Substitutions in a minibinder against a ROK family protein

The target was a ROK family protein from a Candidatus Saccharibacteria bacterium.

Target sequence: MTLRPAAWYTKRIRKSKAKSVEGSSVYICIDIGGTKTLVASLTDDGVIDESVKFPTPDVYEDFLPRFREAVESFTTDDWRAGAVAVPGVVDRKRGIILRLGNKANWQNIHILRDIERITHCPMHVENDAKLAGLSEAMLLKDQYKRVLYVTVSTGIGIGLTVNGRIDPNIGDGGGRSMLLAHNDKLMPWEDFASGKAIVKKYGKMASEIHDDKTWAEIARQLTPGLLELIAILNPEVIVIGGGAGHHLGKRIHILADDLKTYETPMLHMPPILAAKRPEEAVVYGCYDYARQHHT

Starting binder sequence: SEEARRNNARLARLLGELQGAFDANDVPGFIDVFKQIIPLLIYMLAAGHIDPDDGFQVHQNVLALAREFVAQQERRARQ

Predicted structure:
Amino acid sequence: MTLRPAAWYTKRIRKSKAKSVEGSSVYICIDIGGTKTLVASLTDDGVIDESVKFPTPDVYEDFLPRFREAVESFTTDDWRAGAVAVPGVVDRKRGIILRLGNKANWQNIHILRDIERITHCPMHVENDAKLAGLSEAMLLKDQYKRVLYVTVSTGIGIGLTVNGRIDPNIGDGGGRSMLLAHNDKLMPWEDFASGKAIVKKYGKMASEIHDDKTWAEIARQLTPGLLELIAILNPEVIVIGGGAGHHLGKRIHILADDLKTYETPMLHMPPILAAKRPEEAVVYGCYDYARQHHT
Amino acid sequence: SEEARRNNARLARLLGELQGAFDANDVPGFIDVFKQIIPLLIYMLAAGHIDPDDGFQVHQNVLALAREFVAQQERRARQ
């Protein structure tokens, strides 16, 4: 028997060790990020009971042992269903990751087949931005039917939720797939408007930028893509999330004001809101998705 | 309306010009036509000049062609 390094176990979070706990975990939710993977066990009511976070391996073959170890560390091992979020392109019908963002060694991965052998429950796969958008849309379901979610992180992610369901017609490419003419070049929206683009242009993380002048410049880089999405998808509301998006959200009026300058009698700007779940939206989206596909 | 008909004809012409610039590997021409298509399509959707489902599909087709065009340029730069 090989002992695992203690460092990855120090990331475990437990709220209770009671043998008999009301609202026992029934969903397993997996957020595979480019840098970190979060595995969570959630109750029927959508409360995170147990979670483990570990660095996302560069090679998929290293992922499965780490995932198995995380699942085996949980006190619950009898889940009704689950979902896995990925930052890439998926074939949802076959349960395959076609490409995982910038990780060249994560192509054509039969993710559902592999993880179902470990979780022993039905699993579903979806894009991470779409699941985060589903989570936020479920919070707004009584007020808005068409919810556009835009995450600003290393890249730009896009999801549309209609009547509490992810719209299947939006591709997985996000801001990489949205090409705009910018500075006399044809380039992806995320190359000039993402959190990575902010660092490249200003030499600072979004968390280090505090002045409204710089944030107005950042908002102007987001506006061209948002105008396209508004016109084409006709959302009733836009929700901004992600790491860099969280900091924009603290000053969301700057983006709203910039968009307002483009209003016409024929094109009204929807309200723009900061995401309510900046850290765990993907996990909660996995929960919502698993419930929708289980019932 | 007459404006809607005019814009639909212009969109059809620009789509043909975009394909032509793609086929000719005309980088400045492709970018110039792309710059005209996207604002026109946005206006036509806002003004009701094009059915929303058709406008969505045109947008997706234009982006798909542009993605392939950029990919071809990147492949040539590596050779």

Every structure and every verdict on binding here came from prediction, not measurement.

Trial 1 changed Ala46 to Val in the binder's second helix and ranked worse than the starting design. Alanine had rested against the target's loop residues Met266 and Leu267, whereas the valine variant could not be placed reliably. Its branched side chain may have fitted this hydrophobic spot poorly.

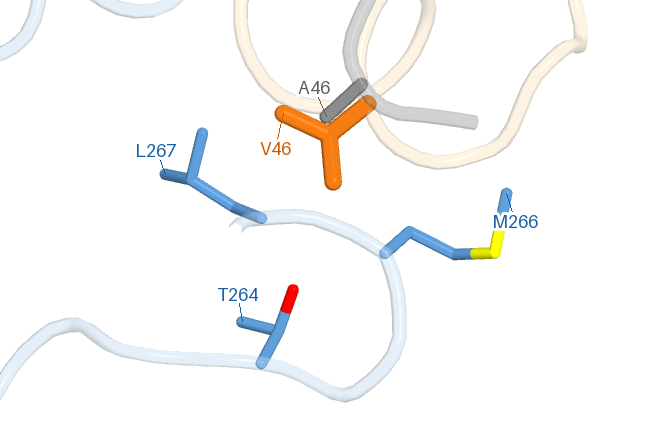
Ala46 to Val, with the old side chain in gray, the new one in orange, and target residues Thr264, Met266 and Leu267 in blue. Each close-up shows one of several predicted models, with close polar atoms joined by dashes; some don't hold up in repeat predictions, and the text doesn't count them.

Trial 2, His59 to Trp in the binder's third helix, came out ahead in the prediction. Histidine had hydrogen-bonded to the target's Glu228 and touched Ile232. Tryptophan kept both interactions and also reached the target's Met178 and Leu229. Its larger ring probably buried more hydrophobic surface while still offering an NH to the carboxylate. This became the best design so far.

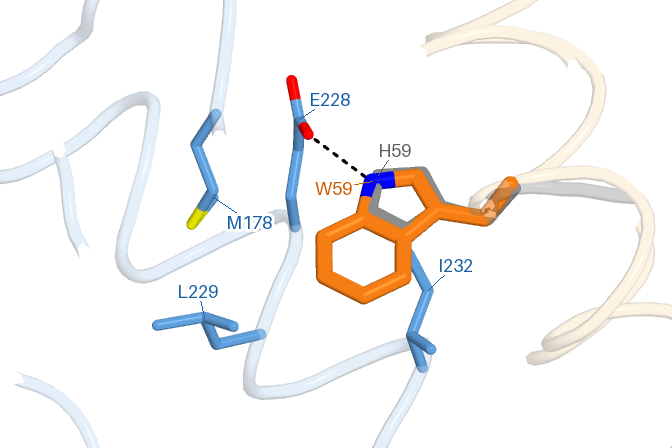
His59 to Trp, with target residues Met178, Glu228, Leu229 and Ile232.

Trial 3 kept Trp59, changed the binder's Ala46 to Tyr, and ranked far worse. Alanine's contacts with the target's Met266 and Leu267 gave way to an uncertain binding arrangement, suggesting that a bulky aromatic ring was hard to accommodate beside this loop.

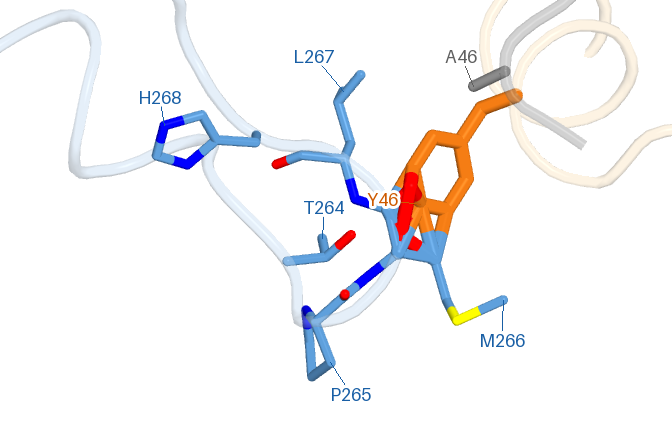
Ala46 to Tyr, with target residues Thr264 through His268.

Trial 4, Ile31 to Thr in the binder's second helix, was predicted to be strongly deleterious. Isoleucine had lain against Leu186 on a target strand, and with threonine no dependable complex emerged. The smaller, more polar side chain was probably a poor partner for leucine.

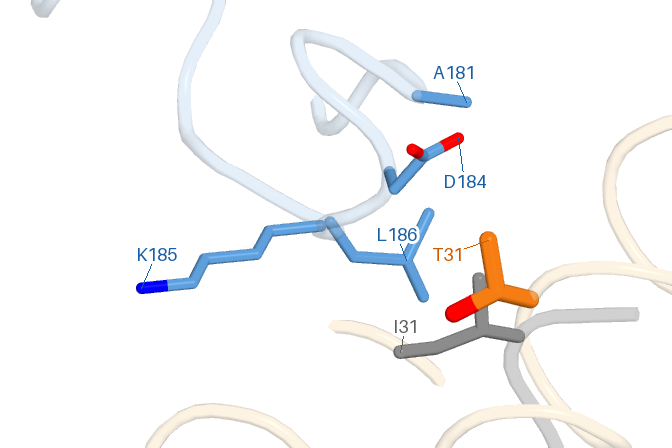
Ile31 to Thr, with target residues Ala181, Asp184, Lys185 and Leu186.

In trial 5, changing the binder's Ala46 to Pro ranked far better. Proline preserved alanine's contacts with the target's Met266 and Leu267 and added Ala231 on a target helix. Its compact ring may have filled the space between loop and helix. Proline also restricts the backbone and usually disrupts helices, so a change in local shape could have contributed. The design with Pro46 and Trp59 became the best design so far.

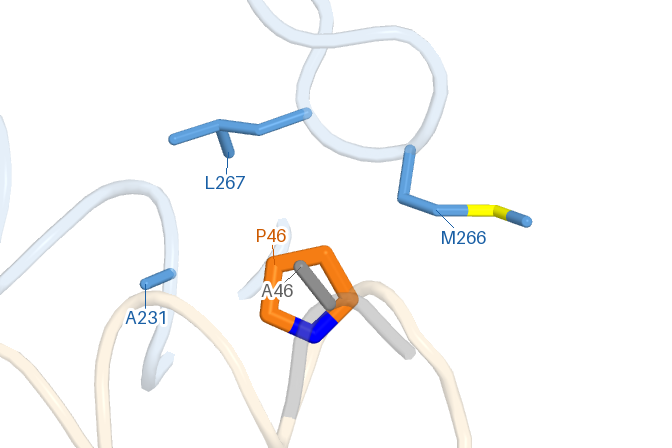
Ala46 to Pro, with target residues Ala231, Met266 and Leu267.

Trial 6 took the binder's Pro46 to Asp and came out far behind in the prediction. Proline had nestled among the target's Ala231, Met266 and Leu267, but the aspartate variant's position was uncertain. These nonpolar side chains probably could not compensate a carboxylate for the water it would lose on burial.

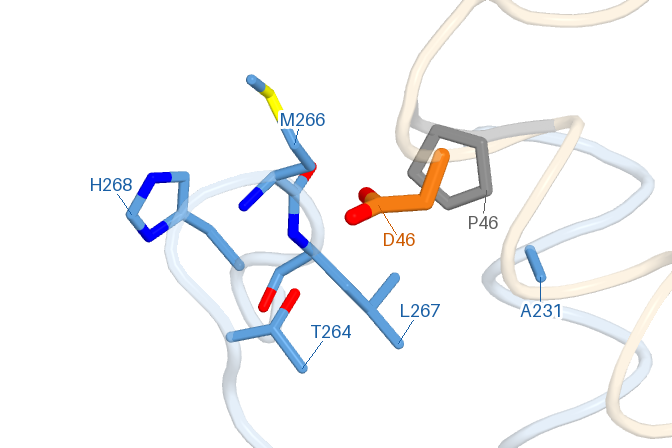
Pro46 to Asp, overlaid on the earlier design's pose, with target residues including Ala231, Met266 and Leu267.

Trial 7, Pro46 to Val in the binder, ranked far worse. No trustworthy arrangement replaced proline's fit against the target's Ala231, Met266 and Leu267. Valine is nonpolar and close to proline in size, yet had now trailed both alanine and proline, which suggested that shape or backbone geometry mattered more than hydrophobicity alone.

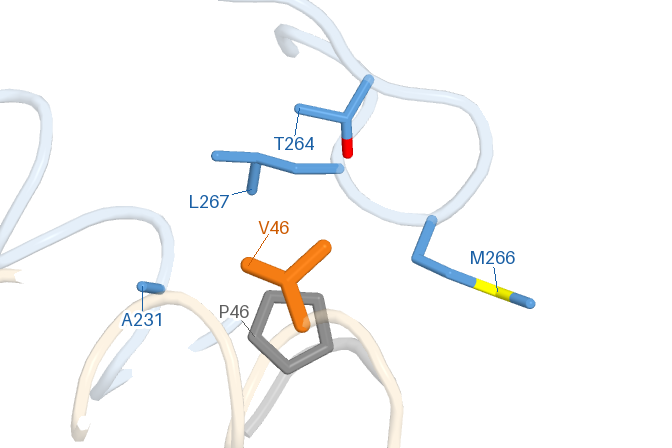
Pro46 to Val, overlaid on the earlier design's pose, with target residues Ala231, Thr264, Met266 and Leu267.

Trial 8 changed Phe56 to Trp in the binder's third helix and was predicted to be highly deleterious. Phenylalanine had bridged the target's loop residues Asn169 and Ile170 and helix residues Ile232 and Leu233. The variant could not be docked with confidence, perhaps because this space was too tight for the larger ring.

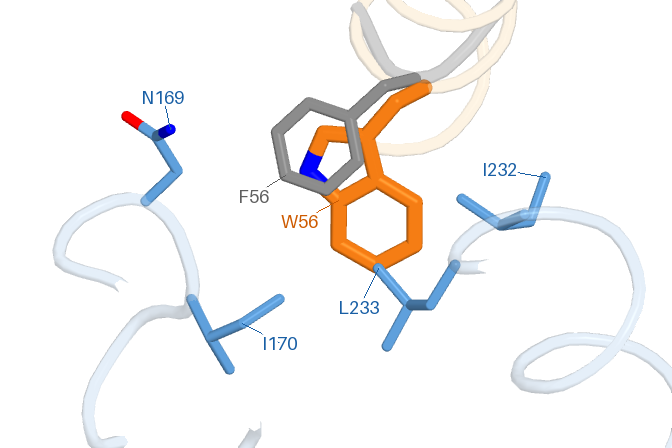
Phe56 to Trp, overlaid on the earlier design's pose, with target residues Asn169, Ile170, Ile232 and Leu233.

In trial 9, Phe30 to Lys in the binder's second helix was not yet in play; the substitution was Pro46 to Arg, and it ranked far worse. Arginine still touched the target's Met266 and Leu267 but lost proline's contact with Ala231. A long, charged side chain apparently could reach the loop without reproducing the close fit of the ring.

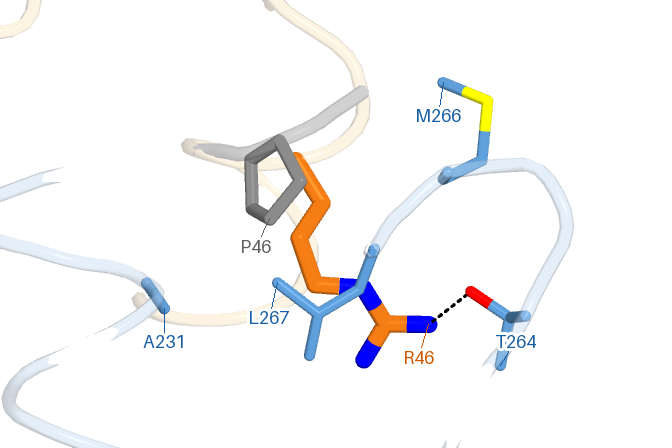
Pro46 to Arg, with target residues Ala231, Thr264, Met266 and Leu267.

Trial 10, Phe30 to Lys in the binder's second helix, fell far behind in the prediction. Phenylalanine had leaned on the target's Leu186, while lysine left the binding mode unresolved. Exchanging a broad nonpolar face for a flexible, charged chain likely weakened the hydrophobic cluster around that leucine.

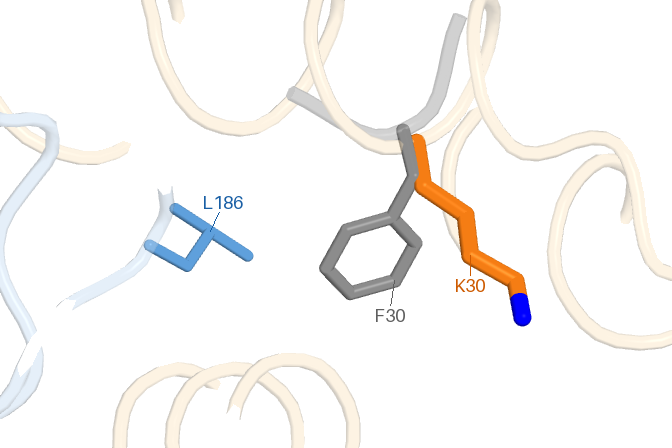
Phe30 to Lys, overlaid on the earlier design's pose, with target residue Leu186.

Trial 11 changed the binder's Phe30 to His and also ranked far worse. The variant gave no reliable complex in which to look for the former contact with the target's Leu186. Histidine retains a flat aromatic ring but is smaller and more polar, so aromaticity alone seemed insufficient here.

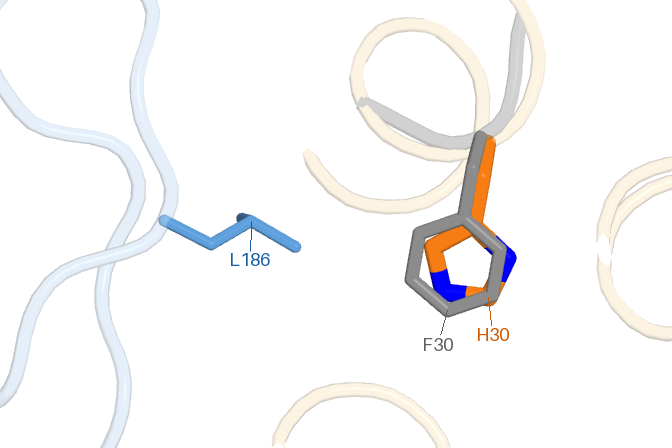
Phe30 to His, overlaid on the earlier design's pose, with target residue Leu186.

Trial 12, Ala47 to Asp in the binder's second helix, was predicted to be severely deleterious. Alanine had touched the target's Met266, and with aspartate the binder's placement became doubtful. As at neighboring position 46, a charge probably suited this hydrophobic part of the loop poorly.

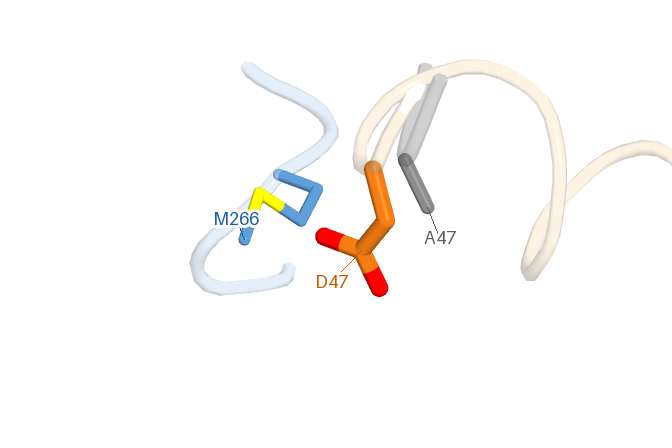
Ala47 to Asp, overlaid on the earlier design's pose, with target residue Met266.

In trial 13, the binder substitution Trp59 to Lys came out far behind in the prediction. Tryptophan had contacted the target's Met178, Leu229 and Ile232 while hydrogen-bonding to Glu228. Lysine could in principle have paired with that glutamate, but no convincing complex resulted. The position appeared to need a ring's packing surface as well as a hydrogen-bond donor.

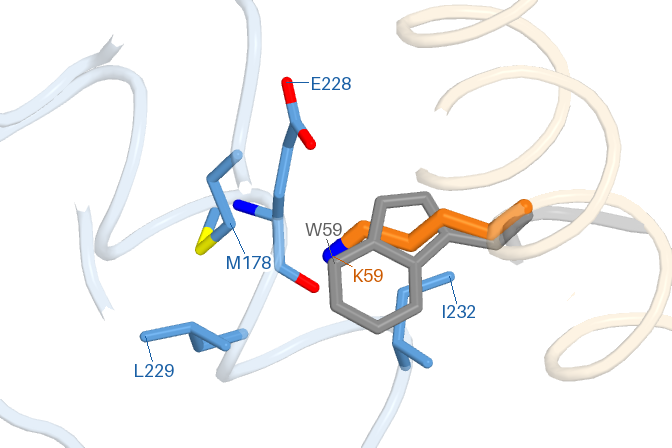
Trp59 to Lys, overlaid on the earlier design's pose, with target residues Met178, Glu228, Leu229 and Ile232.

Trial 14 changed Ile42 to Val in the binder's second helix and ranked far worse. Isoleucine had sat against Glu228 and Ala231 on the target helix, whereas the valine variant had no well-defined placement. Losing a single methylene group may have loosened the packing, though the contacts did not explain so large an effect.

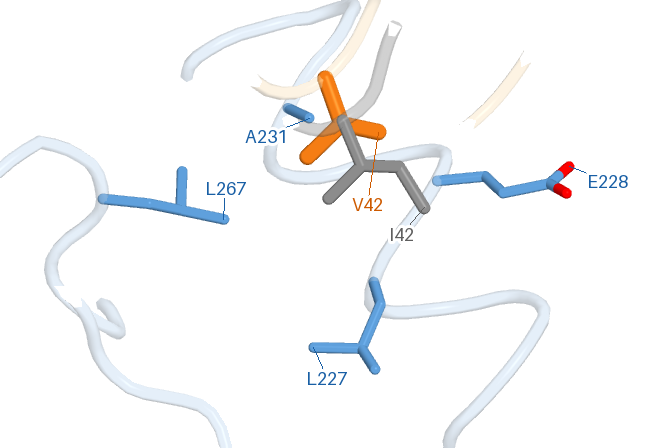
Ile42 to Val, with target residues Leu227, Glu228, Ala231 and Leu267.

Trial 15, Leu63 to Gln in the binder's third helix, was predicted to be beneficial. Leucine had packed against the target's Met178 and Leu179. Glutamine stayed against Met178 and formed a hydrogen bond to the backbone of Leu179, although the binder's Trp59 lost touch with the target's Leu229. Satisfying a backbone group on the target strand plausibly outweighed the lost packing, and the substitution was kept.

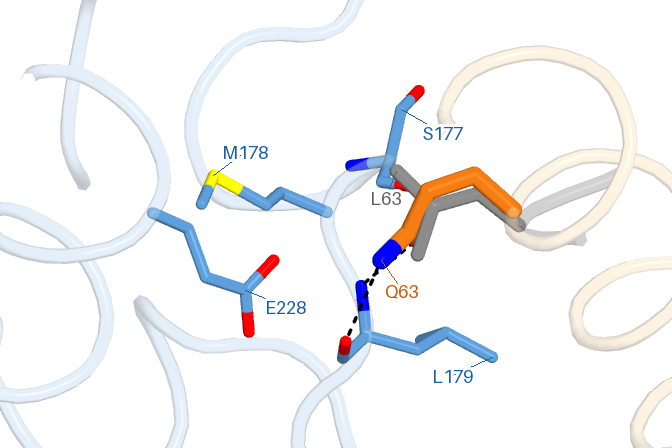
Leu63 to Gln, with target residues Ser177, Met178, Leu179 and Glu228.

The best design overall carried Ala46 to Pro, His59 to Trp and Leu63 to Gln. It ranked far better than the starting design, and its interface was predicted with confidence.

Final binder sequence: SEEARRNNARLARLLGELQGAFDANDVPGFIDVFKQIIPLLIYMLPAGHIDPDDGFQVWQNVQALAREFVAQQERRARQ

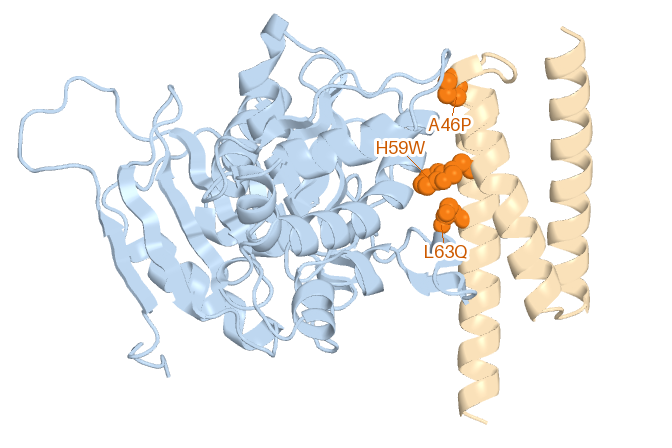
The final complex, with the target in pale blue, the binder in pale orange, and side chains that differ from the start as orange spheres.

The predictions favored a largely hydrophobic binder face with well-placed hydrogen bonds. On the second helix, they preferred sizeable nonpolar residues, Phe30 and Ile31, against the target's Leu186, and Ile42 against the target helix. Beside the target's Met266 and Leu267 they favored Pro46, whose contact with the target's Ala231 was absent from the final model, followed by the small Ala47. On the third helix, they favored Phe56 between target loop and helix, Trp59 for packing combined with a hydrogen bond to the target's Glu228, and Gln63 for an amide able to reach the target backbone.

The final model also held contacts that no trial tested. The binder's Phe34, Ile38, Leu45 and Val70 added nonpolar packing, Lys35 formed a salt bridge with the target's Asp184, and Gln60 and Arg67 hydrogen-bonded to the target backbone at Asn169 and Ser177, respectively.

The predictions argued against polar replacements at binder positions 30 and 31, charges at 46 and 47, valine or tyrosine at 46, and lysine at 59. Even conservative changes, shortening Ile42 or enlarging Phe56, were strongly disfavored. Added polarity was favored only where the new side chain found a hydrogen-bond partner and kept some of the old packing.